The target was a SnoaL-like domain-containing protein.

Target sequence: MPASTSAAHDILDLYLRGVAPATPTRVWMALHTGDPGADGTANEVSAANWPSYARQDPAAAAAIATGFSAAAGKASSNLKEMLFPENDGAGNVTITHVTIRTHLTSTTAATCKLIGTLIQPKTAEPGDQLKFKIGEVDWSVE

Starting nanobody, numbered sequentially along its chain: QVQLQESGGGLVQAGGSLRLSCAASGSVSSDYGMGWYRQAPGKQREFVAISYKKSELQAGSVKGRFTISRDNAKNTVYLQMNSLEPEDTAVYYCNVQTPDGEYWGQGTQVTVSA

Predicted structure:
């Protein structure tokens, strides 16, 4: 289930109560070393383990809509490669989940919209950069 | 709390340059993201640039013309705007990204005349 609690509330408020959510000005992809929880507030990569870690913009600073395909068949996939900073920590960091956020740094529940589990974990050893190829981040609603 | 003081806006002819500054005070950290958004009349606020950790990111529409830089000792972010075009006319807002949300400046007007 890819929708966070916040996104699920946005959907219900929109279609049942006519309350539109705010349009995000940017979206960012965050990496998690374990289950983020339904609110997306747990297990994001920490600066203690990966000091240079930063969420990445799927649109690479182009128009926000260029980062993911238009929804079709209940799915949307990334249109651009995403490359995270080099792991400048001392040890391996293994990524199991990703989230889509409306803010670069906020960790609050309201700013997490999508939560996804990687089919295969990705490990960044010290010195590695994690890359998500075009189409590798595929969101689907069933 | 974070307080933001923007400066450097004004009227300039096309092809000209301006440098915007935004100084942050209060509960500030060199680890916060600092950057700029802009809003032209009748349009939605749009991303311009941000500096965060080792990364600097600029919107494609301004890449090559605008440069973001940062002085962490002064908690100040700068936007150097070169080769300005009338389409760059907007209110420019300083934005600070923190773990608990974001902060906005009051905005500074940039007007580029043909």
């Amino acid at each position: 289930m890819p929708a966070s609690t916040s996104a699920a509330h946005d959907i219900l408020d929109l279609y049942l109560r006519g309350v539109a959510p705010a349009t995000p000005t940017r979206v960012w992809m965050a990496l998690h070393t374990g289950d983020p929880g339904a609110d997306g507030t747990a297990n994001e990569v920490s600066a203690a383990n990966w000091p240079s870690y930063a969420r990445q913009d799927p649109a690479a600073a182009a128009a926000i809509a260029t980062g993911f395909s238009a929804a079709a068949g209940k799915a949307s996939s990334n249109l651009k490669e995403m490359l995270f900073p080099e792991n400048d920590g001392a040890g391996n960091v293994t990524i199991t989940h990703v989230t889509i956020r409306t803010h670069l740094t906020s960790t609050t529940a309201a700013t997490c919209k999508l939560i996804g589990t990687l089919i295969q974990p990705k490990t960044a050893e010290p010195g590695d950069q994690l890359k998500f190829k075009i189409g590798e981040v595929d969101w689907s609603v069933e | 709390q974070v307080q933001l003081q923007e400066s450097g806006g004004g009227l300039v002819q096309a092809g000209g340059s301006l440098r915007l500054s935004c100084a942050a005070s209060g509960s500030v950290s060199s680890d916060y993201g600092m950057g700029w958004y802009r809003q032209a009349p009748g349009k939605q606020r749009e991303f311009v640039a941000i500096s965060y950790k080792k990364s600097e990111l600029q919107a494609g529409s301004v890449k090559g013309r605008f440069t973001i830089s940062r002085d962490n000792a002064k908690n100040t972010v700068y936007l150097q705007m070169n080769s300005l075009e009338p389409e760059d006319t907007a209110v420019y807002y300083c934005n600070v990204q923190t773990p608990d949300g974001e902060y906005w400046g009051q905005g500074t007007q940039v007007t580029v005349s043909a």

All structures here were computed rather than measured, so every effect on binding is a prediction.

## Round 1

Predicted binding verdict, Tyr52→Pro + Lys53→Met + Lys54→Thr in the binder: greatly worsened. In the starting CDR2 loop, Tyr52 lay against target Ala54, Leu104 and Thr105, Lys53 hydrogen-bonded to the backbone of target Pro51 and Tyr53, and Lys54 formed a salt bridge with target Asp88. The variant, stripped of the aromatic ring and both charges, could not be placed reliably on the target. Any of these losses could have been responsible.

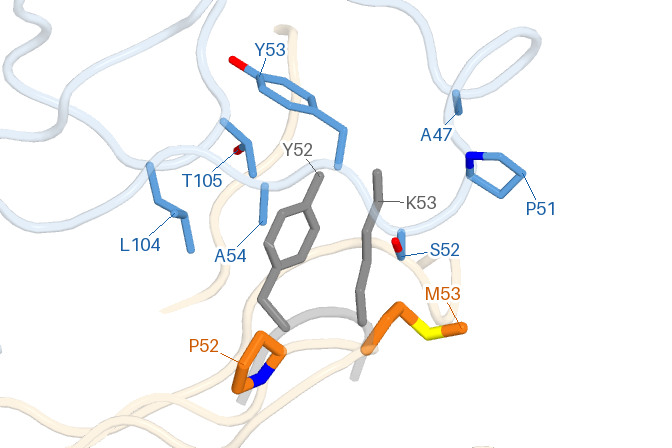
Tyr52→Pro and Lys53→Met overlaid on the earlier pose near target Pro51, Tyr53 and Leu104, with old side chains gray, new ones orange and target residues blue. Here and below, any dashes link polar atoms that lie close in one sampled model; the text follows the consensus of the predictions, so the two can differ.

## Round 2

My guess from the models was that Gln58→Glu + Gln97→Glu + Thr98→Ser weakened binding severely. In the binder's CDR3, Gln97 and Thr98 had hydrogen-bonded along target Leu104, Thr105 and Ser106, while binder Gln58 only grazed target Ala61. No dependable binding pose remained, which cast suspicion on the CDR3 substitutions without isolating either.

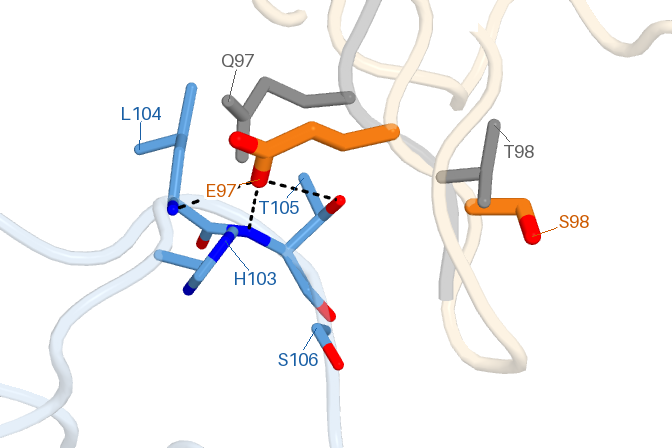
Gln97→Glu and Thr98→Ser beside target His103 through Ser106.

## Round 3

Predicted binding to the target, given Thr98→Val + Gly101→Leu + Glu102→Asp, dropped steeply. Binder Thr98 had bonded through its backbone to target Thr105 and Ser106, which binder Gly101 brushed, and binder Glu102 had hydrogen-bonded to target His103. The variant found no convincing position. A shorter acid may have fallen short of the histidine, or the other substitutions may have reshaped the loop.

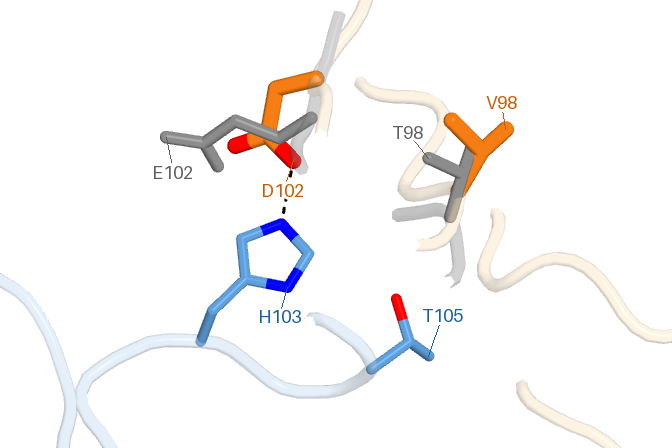
Thr98→Val and Glu102→Asp with target His103 and Thr105.

## Round 4

The computed verdict on Gln97→Glu alone: binding much worsened. Binder Gln97 had rested on target Leu104 and Thr105 and hydrogen-bonded to the backbone of that leucine. With glutamate, the complex became uncertain. The shapes are similar, so the likely cost was the new charge or the lost amide donor. This substitution could by itself have accounted for round 2.

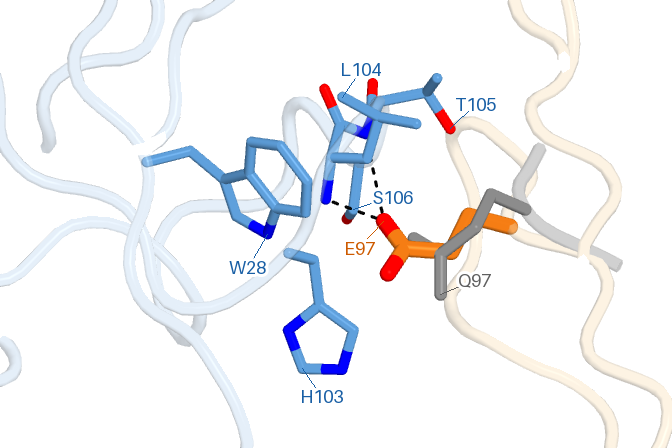
Gln97→Glu among target Trp28, His103, Leu104 and Thr105.

## Round 5

My reading of the prediction was that Tyr52→Gly + Asp100→Tyr + Gly101→Asp weakened binding greatly. Binder Asp100 and Gly101 had only skimmed the target loop around Ser106, whereas binder Tyr52 had covered target Ala54, Leu104 and Thr105. No trustworthy pose emerged. Losing the ring was a plausible cause, though the CDR3 changes could have contributed. The starting sequence remained the best design so far.

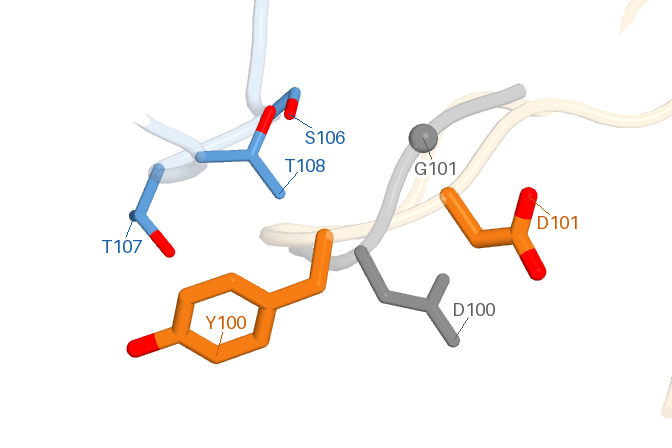
Asp100→Tyr and Gly101→Asp overlaid on the earlier pose near target Ser106, Thr107 and Thr108.

## Round 6

Modelled binding to the target, given Ser55→Leu, rose. Binder Ser55 in CDR2 had made no lasting contact, while leucine reached lightly to target Trp28, Arg55, Gln56 and Leu104. A larger nonpolar side chain probably helped cover the hydrophobic surface of the tryptophan and leucine. This variant became the best design so far.

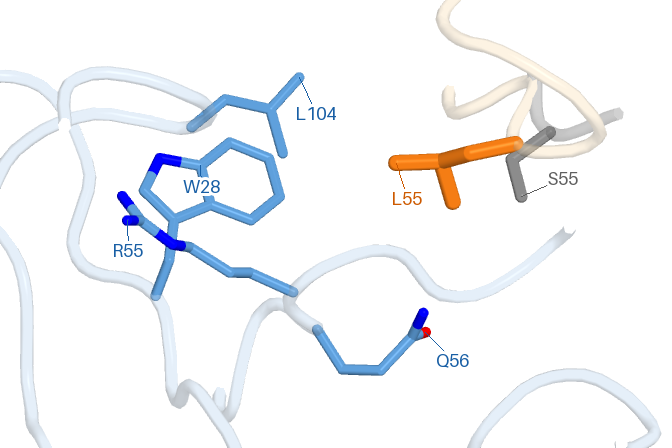
Ser55→Leu with target Trp28, Arg55, Gln56 and Leu104.

## Round 7

Predicted binding verdict, Gln97→Glu in the binder now carrying Leu55: worsened. This time a pose held. Glutamate kept the bond to the backbone of target Leu104, added hydrogen bonds to target Thr105 and leaned on target His103, while binder Leu55 settled against target Leu104. The added contacts did not explain the decline, which may have reflected the cost of shielding a charge from water. The binder kept Gln97.

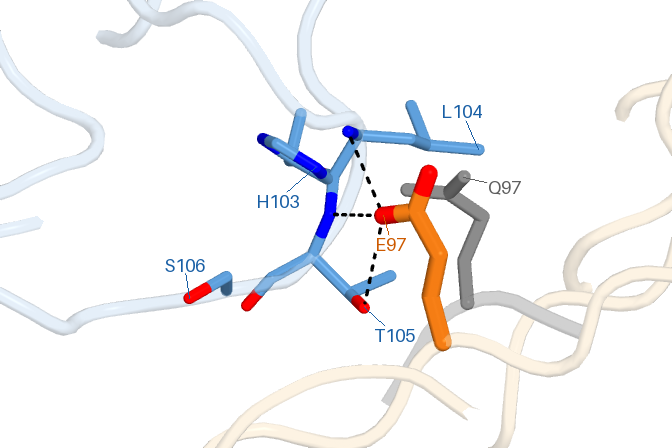
Gln97→Glu alongside target His103 through Ser106.

## Round 8

My guess from the models was that Gly33→Ala + Gln58→Glu + Pro99→Lys strengthened binding. Binder Ala33 in CDR1 gained a faint touch on target Leu104 and Thr105. Binder Glu58 still only grazed target Ala61, and binder Lys99 preserved proline's backbone bonds to target Thr107.

Elsewhere, binder Ile50 gained packing against target Trp28, as did binder Leu55 against target Leu104, while binder Gln97 lost its packing on target Leu104 and Thr105. The hydrophobic patch may have seated better, but no single substitution could be credited. All three were carried forward with Leu55 as the best design so far.

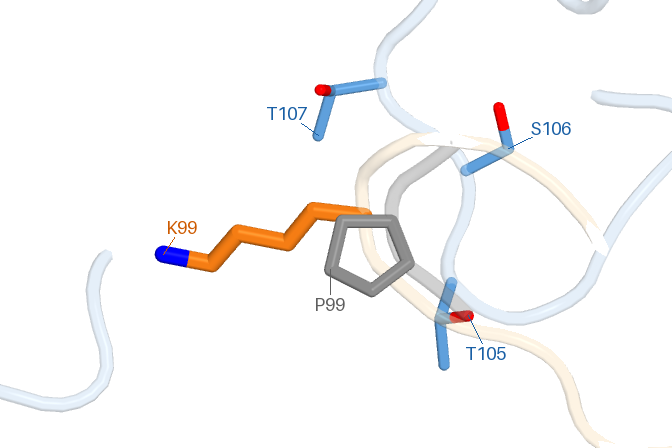
Pro99→Lys beside target Thr105, Ser106 and Thr107.

## Round 9

Expected binding, given Ile50→Pro + Tyr52→Arg + Asp100→Thr, dropped sharply. Binder Ile50 and Tyr52 had together covered target Trp28, Ala54, Leu104 and Thr105, while binder Asp100 was peripheral. The variant could not be positioned with confidence. Proline may have distorted the start of CDR2, and arginine may have suited the largely nonpolar surface poorly.

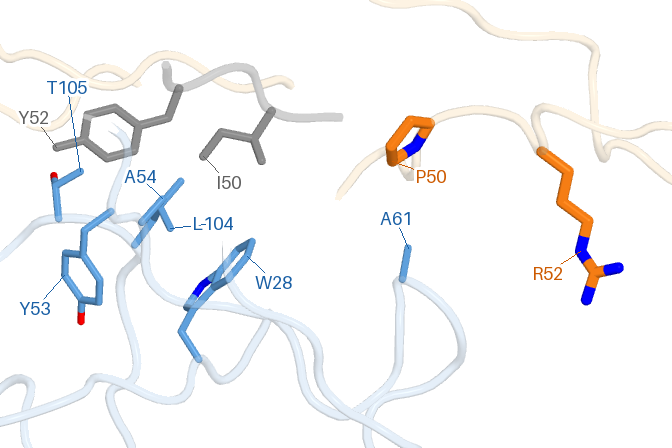
Ile50→Pro and Tyr52→Arg overlaid on the earlier pose near target Trp28, Ala54 and Leu104.

## Round 10

The computed verdict on Lys53→Asn + Leu57→Gly + Glu102→Asp: binding greatly worsened. Binder Lys53 had reached the backbone of target Pro51 and Tyr53, binder Leu57 had nestled against target Trp28, Asp57 and Ala61, and binder Glu102 had engaged target His103. No reliable pose survived, perhaps because side chains were shortened or removed at several anchoring points at once.

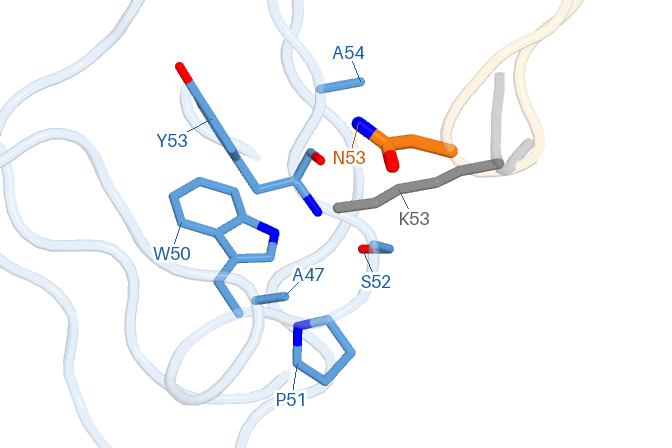
Lys53→Asn overlaid on the earlier pose near target Pro51, Ser52 and Tyr53.

## Round 11

My reading of the prediction was that Ile50→Val + Tyr52→Phe + Leu55→Glu weakened binding severely. Binder Val50 kept target Leu104 but lost target Trp28, while binder Phe52 retained tyrosine's contacts. Binder Glu55 traded packing against target Trp28 and Leu104 for a hydrogen bond to target Gln56, and binder Leu57 slipped off target Asp57. The new bond apparently could not repay the lost hydrophobic cover.

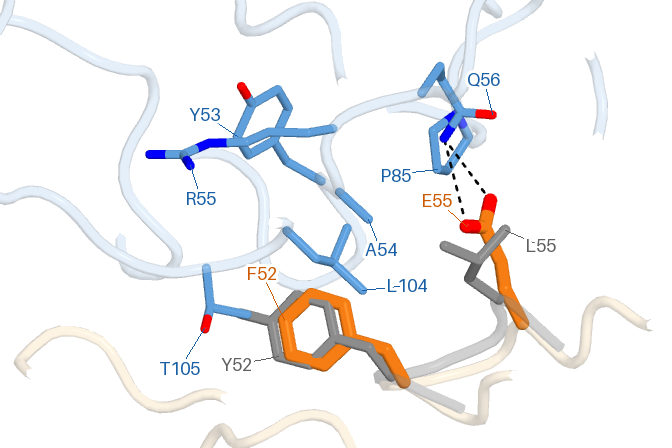
Tyr52→Phe and Leu55→Glu with target Ala54, Gln56, Leu104 and Thr105.

## Round 12

Predicted binding to the target, given Leu57→Phe, dropped steeply. In the binder's CDR2, phenylalanine kept leucine's contacts with target Trp28, Asp57 and Ala61 and added target Ala60. The contacts alone did not account for the loss, though the larger, rigid ring may have fitted less comfortably.

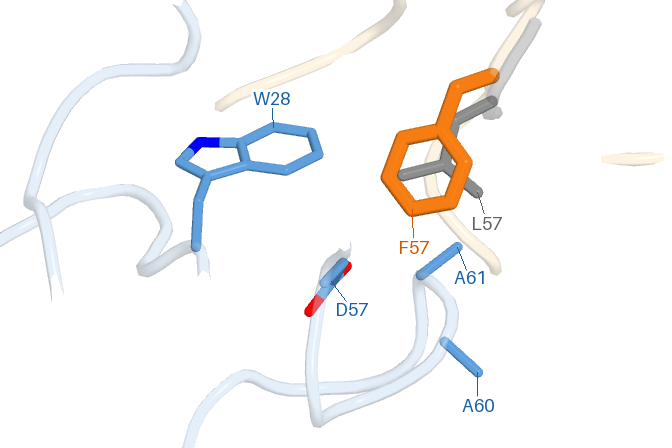
Leu57→Phe among target Trp28, Asp57, Ala60 and Ala61.

## Round 13

Modelled binding verdict, Tyr52→Lys in the binder: much worsened. The ring that had lain across target Ala54, Leu104 and Thr105 gave way to a flexible, charged chain, and no credible pose remained. Together with the proline, glycine and arginine variants, this isolated change suggested that the site needed a broad, uncharged face.

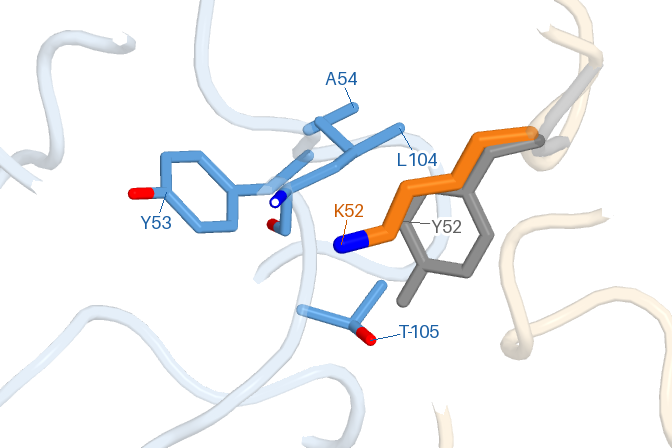
Tyr52→Lys overlaid on the earlier pose near target Tyr53, Ala54, Leu104 and Thr105.

## Round 14

My guess from the models was that Tyr32→Asp + Lys54→His + Gln97→Glu weakened binding. Binder positions 32 and 54 made no persistent contact before or after, as the starting salt bridge from Lys54 had already gone. Binder Glu97 bonded to target Leu104 and Thr105, but backbone bonds from binder Thr98 to target Thr105 and from binder Lys99 to target Thr107 disappeared. Rounds 4 and 7 made glutamate the likeliest cause.

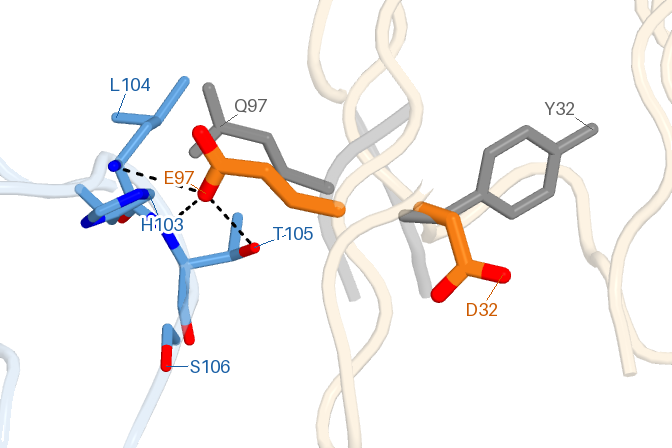
Gln97→Glu and Tyr32→Asp with target His103 through Ser106.

## Round 15

Expected binding, given Glu102→Leu, dropped. Leucine in the binder's CDR3 still rested against target His103 but could not reproduce glutamate's hydrogen bond. That histidine seemed to favor a polar partner over nonpolar contact alone.

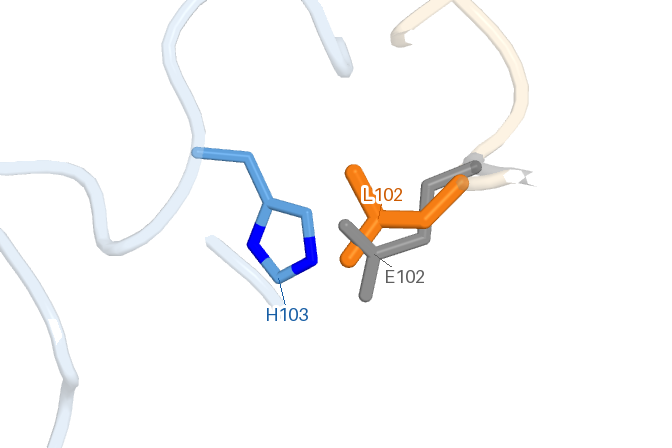
Glu102→Leu beside target His103.

## Round 16

The computed verdict on Tyr52→Phe: binding roughly steady. Binder Phe52 covered target Ala54, Leu104 and Thr105 as tyrosine had, suggesting that the ring mattered and the hydroxyl added little. This also pointed to the other substitutions as the source of the loss in round 11. The best design so far kept tyrosine.

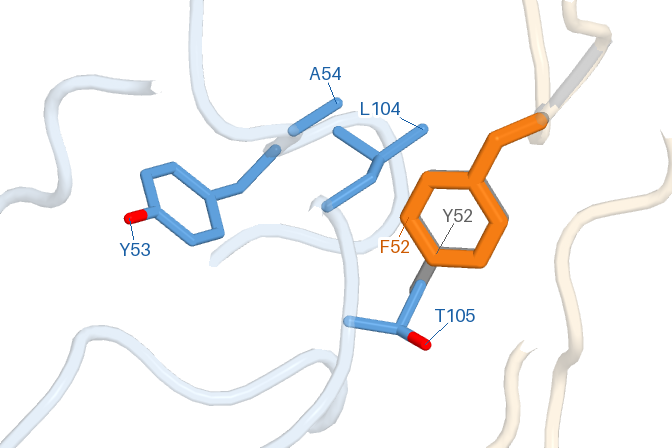
Tyr52→Phe with target Tyr53, Ala54, Leu104 and Thr105.

## Round 17

My reading of the prediction was that Ile50→Phe + Leu57→Phe + Glu58→Met weakened binding. Both new rings met target Trp28 and Leu104, but binder position 57 lost target Asp57 and Ala61, and binder Leu55 lost target Leu104. Binder Met58 only brushed target Ala61, as glutamate had, and binder Tyr37 gained a hydrogen bond to target Thr25. The rings may have crowded a patch that aliphatic side chains already filled well.

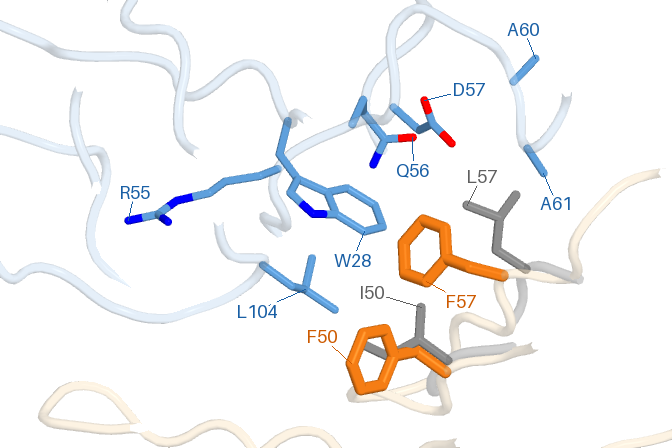
Ile50→Phe and Leu57→Phe among target Trp28, Asp57, Ala61 and Leu104.

## The resulting design

The best design overall came from round 8 and carried Gly33→Ala + Ser55→Leu + Gln58→Glu + Pro99→Lys. It was predicted to bind better than the start, with moderate confidence in its modelled interface.

Final sequence: QVQLQESGGGLVQAGGSLRLSCAASGSVSSDYAMGWYRQAPGKQREFVAISYKKLELEAGSVKGRFTISRDNAKNTVYLQMNSLEPEDTAVYYCNVQTKDGEYWGQGTQVTVSA

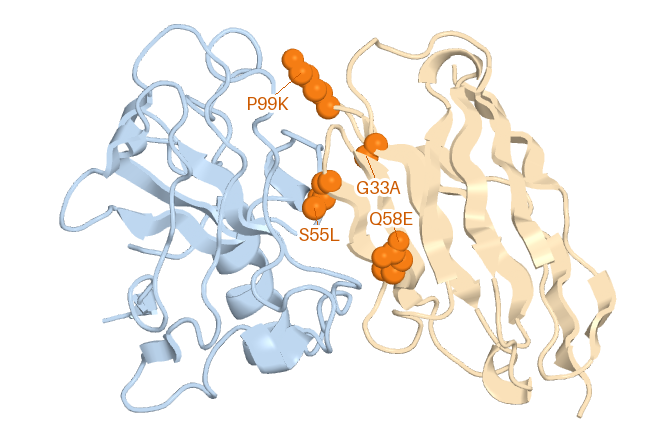
The whole final complex, with the target pale blue, the binder pale orange and side chains that differ from the start as orange spheres.

## What the target favored

The predictions favored aliphatic cover over target Trp28 and Leu104, supplied by binder Ile50, Leu55 and Leu57. Leucine at 55 was the only substitution to improve predicted binding on its own. Nearby, binder position 52 called for an aromatic ring, either tyrosine or phenylalanine, and binder Lys53 donated hydrogen bonds to the target backbone, although it was never changed alone.

Along target His103 through Thr107, the models preferred a polar CDR3, with neutral glutamine at binder position 97, backbone hydrogen bonds from 98 and 99, and glutamate at 102. The binder's framework residues Tyr37, Phe47 and Gly60 met target Thr25, Arg26 and Ala61 respectively, but were never varied.

In the binder, the predictions argued against losing the ring at 52 and against phenylalanine at 57, glutamate at 97 and leucine at 102. Less certainly, they disfavored a smaller side chain at 50 or a charge at 55. Extra contacts did not ensure better predicted binding, which appeared to depend more on matching each side chain's size and charge to its site.